# A helical minibinder for a Mesorhizobium DUF4145 protein

The starting design was a 69-residue helical minibinder set against a DUF4145 domain-containing protein from Mesorhizobium sp. WSM4313.

Target: MRLDNTGRMEAIAIFPAAKAAHEDIPAPARTFLQQGFETLHAPDAAAVMAGSAVDAMLKAHGLNDGGLYARIDEALNQNLLTDGMAKWAHSVRLGSNRPRHADEKKPHVSADEARQSVEFAEALGNFMFVLTARIDRGIKAAKHAEKSPAT

Starting binder: MTEKEFETALGLILEAIAEQAVLSGEIDPSAVAEFKEKARERIKFGVDDVKEMRKEAHEVLREVKKENQ

Folding the sequences together gives this model.
Amino acid sequence: MRLDNTGRMEAIAIFPAAKAAHEDIPAPARTFLQQGFETLHAPDAAAVMAGSAVDAMLKAHGLNDGGLYARIDEALNQNLLTDGMAKWAHSVRLGSNRPRHADEKKPHVSADEARQSVEFAEALGNFMFVLTARIDRGIKAAKHAEKSPAT
Amino acid sequence: MTEKEFETALGLILEAIAEQAVLSGEIDPSAVAEFKEKARERIKFGVDDVKEMRKEAHEVLREVKKENQ
Repeated sequence: MRLDNTGRMEAIAIFPAAKAAHEDIPAPARTFLQQGFETLHAPDAAAVMAGSAVDAMLKAHGLNDGGLYARIDEALNQNLLTDGMAKWAHSVRLGSNRPRHADEKKPHVSADEARQSVEFAEALGNFMFVLTARIDRGIKAAKHAEKSPAT
Repeated sequence: MTEKEFETALGLILEAIAEQAVLSGEIDPSAVAEFKEKARERIKFGVDDVKEMRKEAHEVLREVKKENQ
């Protein structure tokens, strides 16, 4: 390794920084998702963070009744999720519970399972907040163009 | 809802649902065009509620999944 005038900083910049959670995702969900990205090297921690992010996202979207199971089912019922996304959400929910219940048969989450859980949480944040905001802005822009004085 | 508002909303809704379906593995990316085409045939200008548009689009997705299984 070269230790020139910027060598130490260059070495730090070579390894990729953790992915950044999208700014449109509200706190605390955004923070849980960010921590999921930052802890992928520790799969149990990342899986717990992904589950917490998903739960916080559903609560922020107004799905406050019951537990996470019920929140996912209600998101499906409201057509906020496809059938496949709801199944994936339940997989993330179950994976997030395993590290917290150490007496379970399979308490640890694999690196691949953790990565998939964090990917889902990111996708959910995108669908619930980023893309939904784009739909709302698109409708408002079309209404504003209609209301503009015709010349 | 004007026709322009309708086309904007429907396009964004179909894009979001198609992205979810591909990401979750529910449909192959090659089925996205079929999904969108069938949804646009089902959901005509006159549907004035984004929630109803989403509901109809999800029903079309389920039909496309079933046909391609």

The binder's first helix lay along target residues Phe127 to Glu146 and reached Met85 and Trp88. The following loop and the third helix met the target's Asn79–Gly84 stretch. Throughout, residues numbered up to 69 are the binder's, and higher numbers are the target's.

All structures and outcomes here came from computation, and no affinity was measured. Each trial was compared with the reference, the best design so far, initially the starting one.

## Trial 1

The substitutions were p.Glu19Asp, p.Arg54Asp and p.Lys55Glu. Glu19 had rested against Phe127 and Lys55 against Asn79, while Arg54 grazed Asn79, Leu80, Thr132 and Ile135.

The set was predicted to be strongly deleterious, and no reliable binding arrangement emerged. Reversing two neighboring positive charges may have disrupted the third helix's fit.

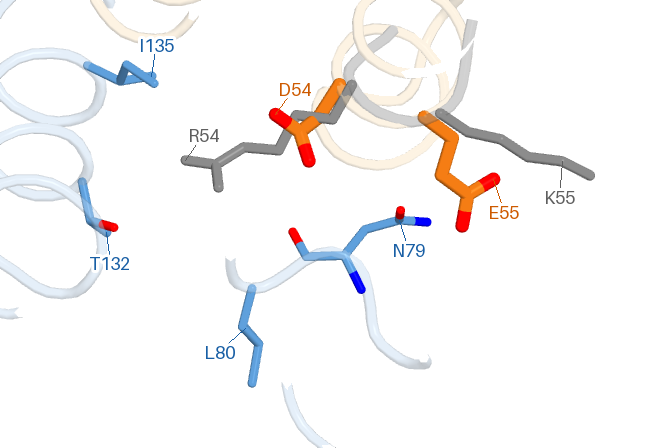
Binder substitutions p.Arg54Asp and p.Lys55Glu near Asn79, Thr132 and Ile135, with old side chains gray, new ones orange and target residues blue. Each close-up shows one of several predicted models, with close polar atoms joined by dashes; the text goes by what most predictions agree on, which may be fewer bonds.

## Trial 2

This trial combined p.Leu23Lys, p.His58Ala and p.Leu61Ala. Leu23 had contacted Trp88, and Leu61 had met Thr82. His58 lay against Asn79, Leu81 and Thr82, hydrogen-bonding to the Asn79 backbone.

A much weaker binder was expected, with uncertain placement. Alanines offer little surface to the target loop, and lysine probably suited the tryptophan less well than leucine.

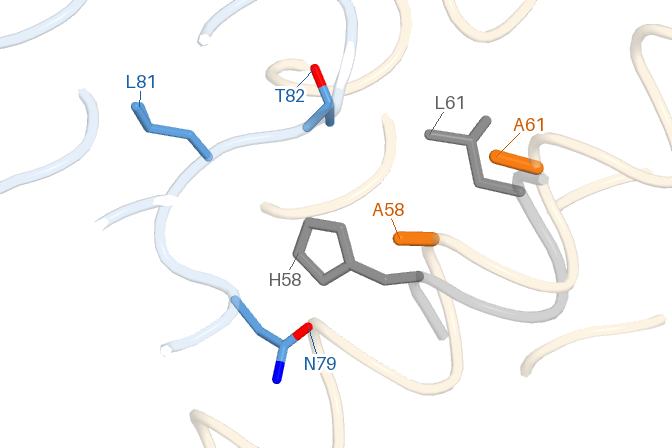
Substitutions p.His58Ala and p.Leu61Ala near Asn79, Leu81 and Thr82, overlaid on the reference pose.

## Trial 3

Here p.Glu19Arg, p.Ser24Lys and p.His58Thr altered the residues facing Phe127, Gly84–Met85 and the Asn79 loop, respectively.

They were expected to hurt badly, and the binder could not be positioned reliably. Lysine may have crowded the close approach to Gly84, and threonine may have been too short to reach the loop.

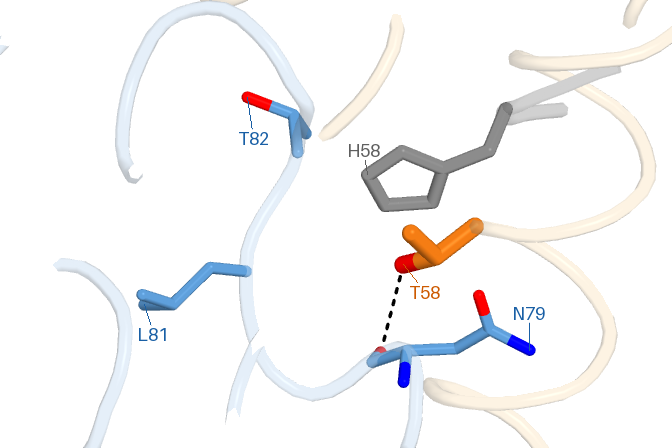
Substitution p.His58Thr beside Asn79, Leu81 and Thr82.

## Trial 4

The next variant carried p.Leu12Ala, p.Glu19Met and p.Ala21Leu, all in the first helix. Leu12 had covered Arg134 and Ile135, Glu19 adjoined Phe127, and Ala21 only brushed Thr82.

The prediction was strongly deleterious, without a dependable model of the complex. Trimming Leu12 plausibly removed useful hydrophobic surface from the middle of the helix.

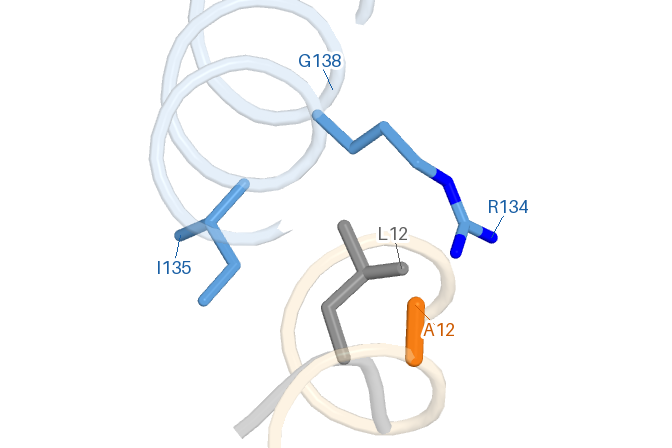
Substitution p.Leu12Ala near Arg134, Ile135 and Gly138, overlaid on the reference pose.

## Trial 5

This trial introduced p.Ala9Ser, p.Glu19Asp and p.Gln20Glu. Ala9 had touched Ile139 and Glu19 had touched Phe127. Gln20 sat against Thr82, Met85 and Phe127, hydrogen-bonding to the Thr82 backbone.

The variant was expected to bind far more weakly. Ser9 only skimmed Ile135 and Ile139, and Asp19 made no consistent contact. Glu20 kept Met85 and Phe127 but lost the hydrogen bond. Placing a charged carboxylate beside these nonpolar residues was probably costly.

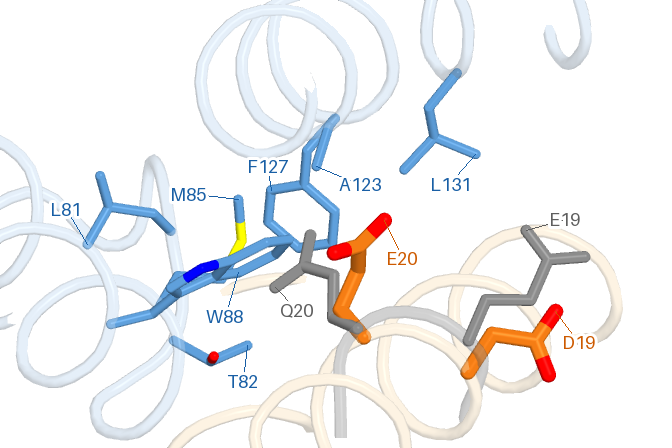
Substitutions p.Gln20Glu and p.Glu19Asp near Thr82, Met85 and Phe127.

## Trial 6

The substitutions p.Ala9Asn and p.Glu19Thr, facing Ile139 and Phe127, accompanied p.Glu26Gln. In the binder's loop, Glu26 had hydrogen-bonded to Thr82 and the Gly84 backbone, close to the similarly charged Asp83.

Together they were expected to hurt greatly, leaving the binding mode unresolved. Asparagine may have been too polar for Ile139, and β-branched threonine tends to destabilize helices.

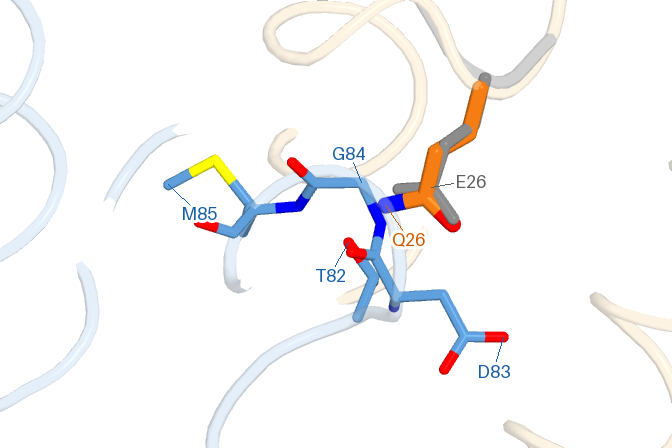
Substitution p.Glu26Gln near Thr82, Asp83 and Gly84, overlaid on the reference pose.

## Trial 7

Next came p.Ala9Glu, p.Glu26Arg and p.Arg62Ser. Ala9 had faced Ile139, Glu26 had bonded to Thr82 and Gly84, and Arg62 had formed a salt bridge with Asp83.

A strongly deleterious effect was predicted, and no trustworthy pose was found. Serine could not preserve the salt bridge, and glutamate was probably a poor partner for isoleucine.

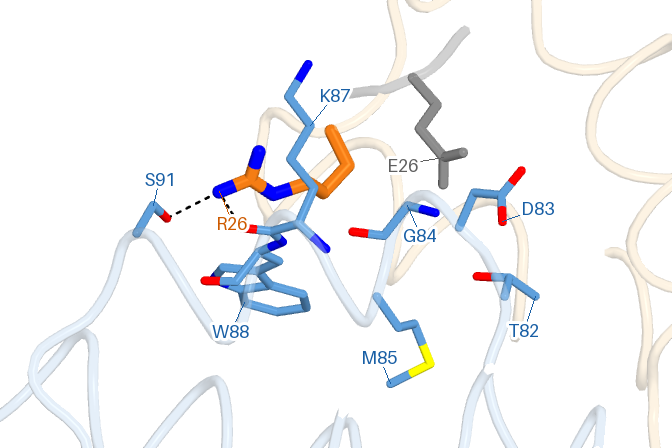
Substitution p.Glu26Arg near Thr82, Asp83, Gly84 and Lys87.

## Trial 8

This variant combined p.Thr2Ser, p.Ala16Gly and p.Glu26Gln. Thr2 had leaned on Glu146, Ala16 had lightly touched Phe127 and Leu131, and Glu26 had held its acidic group near Asp83.

The combination was predicted to be beneficial and became the reference. Ser2 hydrogen-bonded to Glu146, while Gly16 remained a marginal contact. Gln26 gave up the Thr82 bond but kept the one to Gly84 and settled against Asp83. Elsewhere, Ile13 gained contact with Ile135, while Ser24 lost Met85 and Leu61 lost Thr82.

Relief of charge repulsion may have contributed. Since p.Glu26Gln also appeared in trial 6, that result probably reflected its companions.

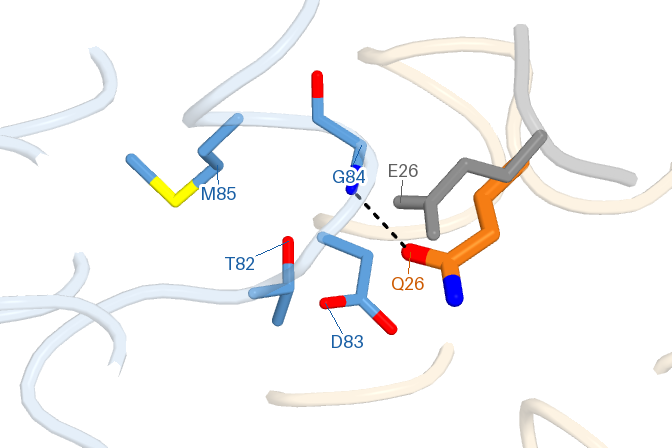
Substitution p.Glu26Gln beside Thr82, Asp83, Gly84 and Met85.

## Trial 9

The substitutions were p.Gln20Ala, p.Arg54Met and p.His58Asn. In the new reference, Gln20 contacted Met85 and Phe127, Arg54 hydrogen-bonded to Thr132, and His58 met Asn79 and Thr82.

This was expected to be a far weaker binder, and its position was indeterminate. Alanine presumably could not span Met85 and Phe127, and methionine lacks arginine's hydrogen-bond donors.

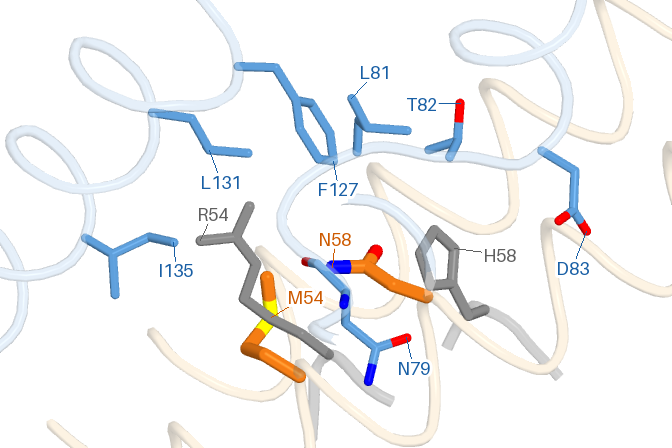
Substitutions p.His58Asn and p.Arg54Met near Asn79, Thr82 and Phe127, overlaid on the reference pose.

## Trial 10

This trial brought together p.Glu5Phe, p.Ser24Leu and p.Arg62Asn. Glu5 had lain along Ile139, Ala142 and Lys143, near Glu146. Ser24 abutted Gly84, and Arg62 paired with Asp83.

These changes were expected to hurt severely, and no credible complex resulted. As in trial 7, the charge needed for the Asp83 salt bridge was gone, though added bulk at positions 5 and 24 could also have mattered.

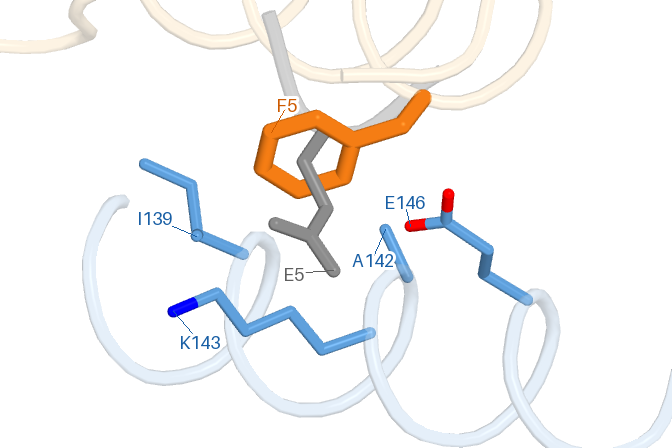
Substitution p.Glu5Phe near Ile139, Ala142, Lys143 and Glu146.

## Trial 11

The variant carried p.Ser2Ala, p.Lys4Ile and p.Ile13Trp. Ser2 and Lys4 had both engaged Glu146, the serine through a hydrogen bond, while Ile13 touched Ile135.

The set was predicted to be highly deleterious. The binder shifted: Ala2 met Ala145, Ile4 had no lasting contact, and Trp13 reached Leu131 and Ile135. Asp48 gained a salt bridge with Lys143, but Glu5 lost that lysine and Thr8 left Gly138. The bulky tryptophan may have displaced the first helix.

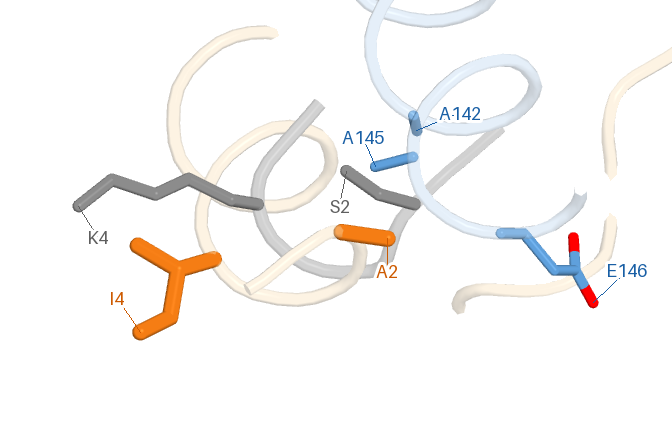
Substitutions p.Ser2Ala and p.Lys4Ile near Ala142, Ala145 and Glu146, with the reference overlaid on the variant's pose.

## Trial 12

Here the substitutions were p.Lys4Leu, p.Ile17Val and p.His58Asn. Lys4 had rested on Glu146, Ile17 on Phe127, and His58 on Asn79 and Thr82.

A stronger binder was expected, and this variant became the reference. Leu4 contacted Ala142 as well as Glu146, and Val17 retained Phe127. Asn58 hydrogen-bonded to the Leu81 backbone, and Leu61 regained Thr82.

Extra nonpolar contact and a well-placed amide were both plausible contributors. The presence of Asn58 here suggested that trial 9 had suffered from its changes at position 20 or 54.

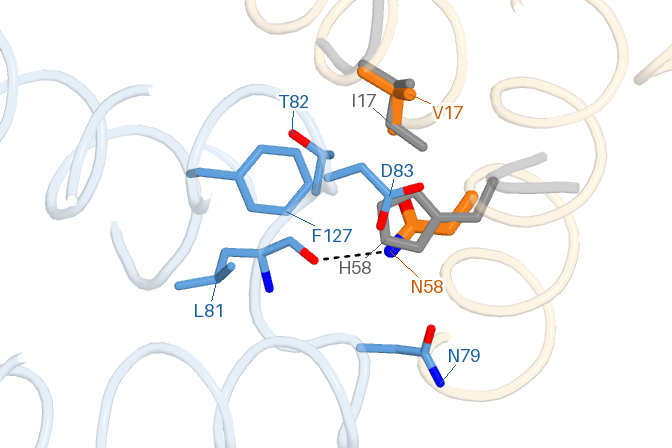
Substitutions p.His58Asn and p.Ile17Val near Leu81, Thr82 and Phe127.

## Trial 13

This trial tested p.Glu5Val, p.Ala9Ser and p.Ser24Tyr. Glu5 had touched Ile139 and Lys143, Ala9 faced Ile139, and Ser24 sat against Gly84.

The substitutions were expected to hurt considerably. Val5 kept only Lys143, while Ser9 stayed on Ile139. Tyr24 reached Trp88 and Ala123 and hydrogen-bonded to Asn126, but Val17 lost Phe127, Gln20 lost Met85 and Thr8 lost Gly138. Accommodating the ring may have disturbed the helix's existing fit.

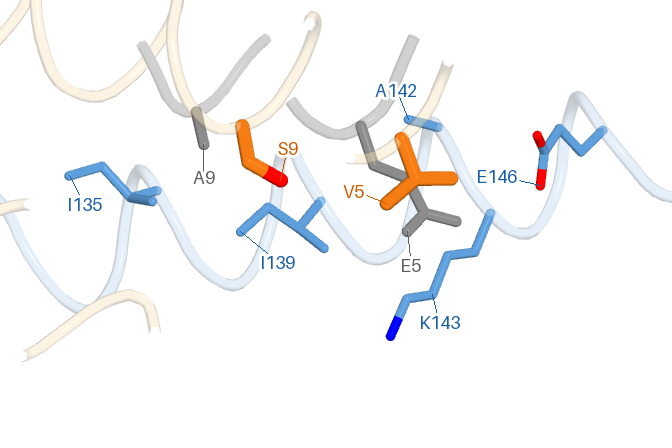
Substitutions p.Glu5Val and p.Ala9Ser near Ile139 and Lys143.

## Trial 14

The next set was p.Glu5Arg, p.Leu23Val and p.Leu61Ile. Glu5 had lain between Ile139 and Lys143, near the acidic Glu146. Leu23 contacted Trp88, and Leu61 contacted Thr82.

It was predicted to be strongly deleterious, even though Arg5 formed a salt bridge with Glu146. Val23 still touched Trp88, but Ile61 lost steady contact, Leu4 left Glu146 and Arg54 left Leu131. These losses, or a positive charge beside Lys143, may have outweighed the new ion pair.

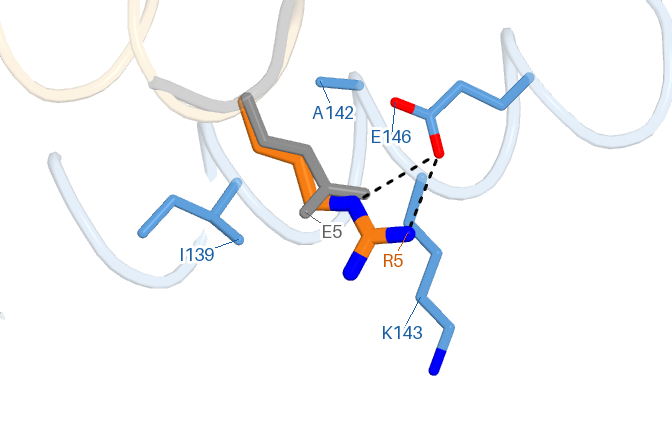
Substitution p.Glu5Arg near Ile139, Lys143 and Glu146.

## Trial 15

Tyrosines were introduced by p.Leu4Tyr, p.Leu12Tyr and p.Arg54Tyr. Leu4 had covered Ala142 and Glu146, and Leu12 had covered Arg134 and Ile135. Arg54 touched Leu131 and hydrogen-bonded to Thr132 and the Phe127 backbone.

Binding was expected to be much weaker. Tyr4 and Tyr12 kept the leucines' partners, while Tyr54 lay against Phe127, Leu131 and Ile135 without arginine's hydrogen bonds. That loss was the most visible candidate explanation.

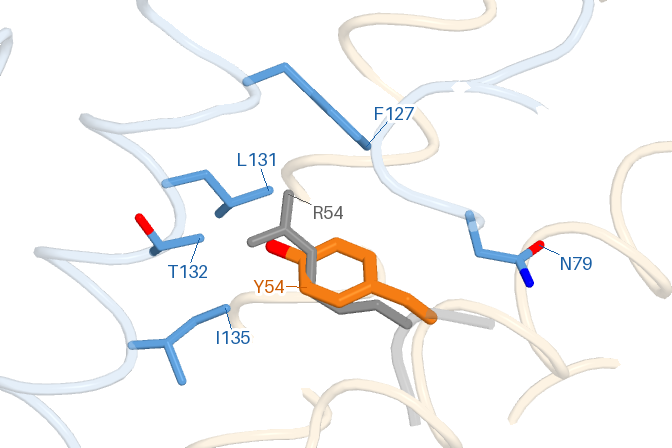
Substitution p.Arg54Tyr near Phe127, Leu131, Thr132 and Ile135.

## Trial 16

This variant combined p.Glu5Asp, p.Thr8Val and p.Gln26Arg. Glu5 had reached Ile139 and Lys143, and Thr8 had met Gly138. Gln26 lay against Asp83 and hydrogen-bonded to the Gly84 backbone.

The changes were expected to hurt greatly, with no reliable placement of the binder. Aspartate may have been too short, or arginine too long, but no contacts were available to settle the cause.

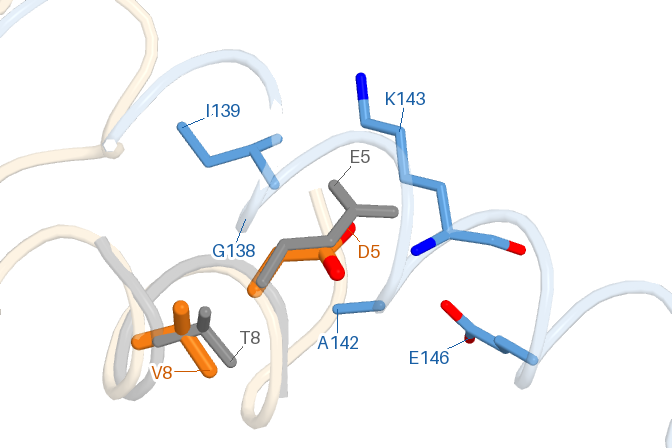
Substitutions p.Glu5Asp and p.Thr8Val near Gly138, Ile139 and Lys143.

## Trial 17

The substitutions were p.Ser2Ala, p.Arg54Ile and p.Lys55Thr. Ser2 had hydrogen-bonded to Glu146, Arg54 had bonded to Phe127 and Thr132, and Lys55 had touched Asn79.

A strongly deleterious effect was predicted, and the pose was uncertain. Neither alanine nor isoleucine could supply those side-chain hydrogen bonds, and adjacent β-branched residues may have weakened the third helix.

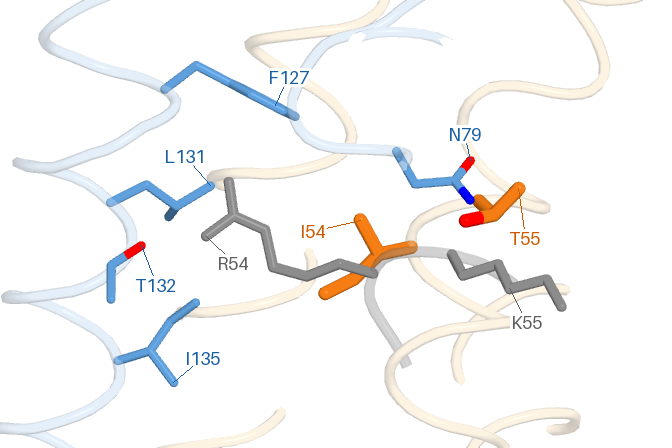
Substitutions p.Arg54Ile and p.Lys55Thr near Asn79, Phe127 and Thr132, overlaid on the reference pose.

## What the predictions favored

The best design came from trial 12 and carried p.Thr2Ser, p.Lys4Leu, p.Ala16Gly, p.Ile17Val, p.Glu26Gln and p.His58Asn. Its interface was confidently modelled, and it was expected to be a far stronger binder than the starting design.

Final binder: MSELEFETALGLILEGVAEQAVLSGQIDPSAVAEFKEKARERIKFGVDDVKEMRKEANEVLREVKKENQ

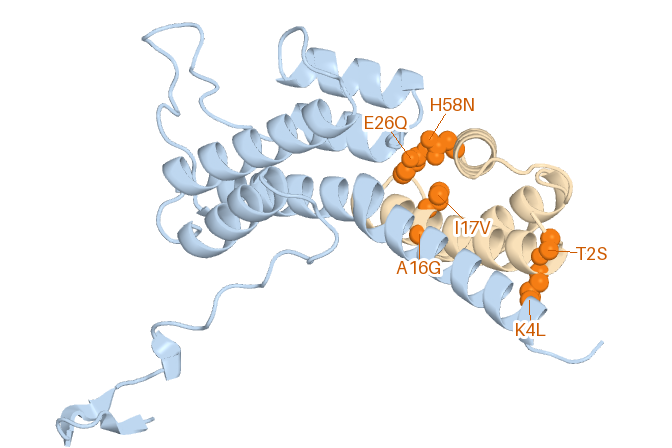
The final complex, with the target pale blue, the binder pale orange and side chains differing from the start shown as orange spheres.

Because substitutions always came in groups, individual preferences remained inferences. Along the first helix, the predictions favored small or medium aliphatic side chains: Leu4 at Ala142, Ala9 at Ile139, Leu12 and Ile13 at Ile135, Val17 at Phe127 and Leu23 at Trp88. Compact residues suited the approaches to the target's glycines, with Thr8 at Gly138 and Ser24 at Gly84.

Around the target's Asn79–Gly84 stretch, they favored neutral amides, with Gln26 and Asn58 bonding to the backbone and Gln20 against Met85 and Phe127. Leu61 covered Thr82, and Arg62 paired with Asp83. Further along the target, Arg54 bonded to Thr132 and the Phe127 backbone, and Ser2 to Glu146.

Every variant replacing Glu5, Glu19 or Arg54 was predicted to be much worse, although the final contacts did not explain Glu19. The predictions also argued against polar residues at position 9, bulk at position 24, arginine at position 26, loss of charge at position 62, and aromatic rings in place of the interface's smaller side chains.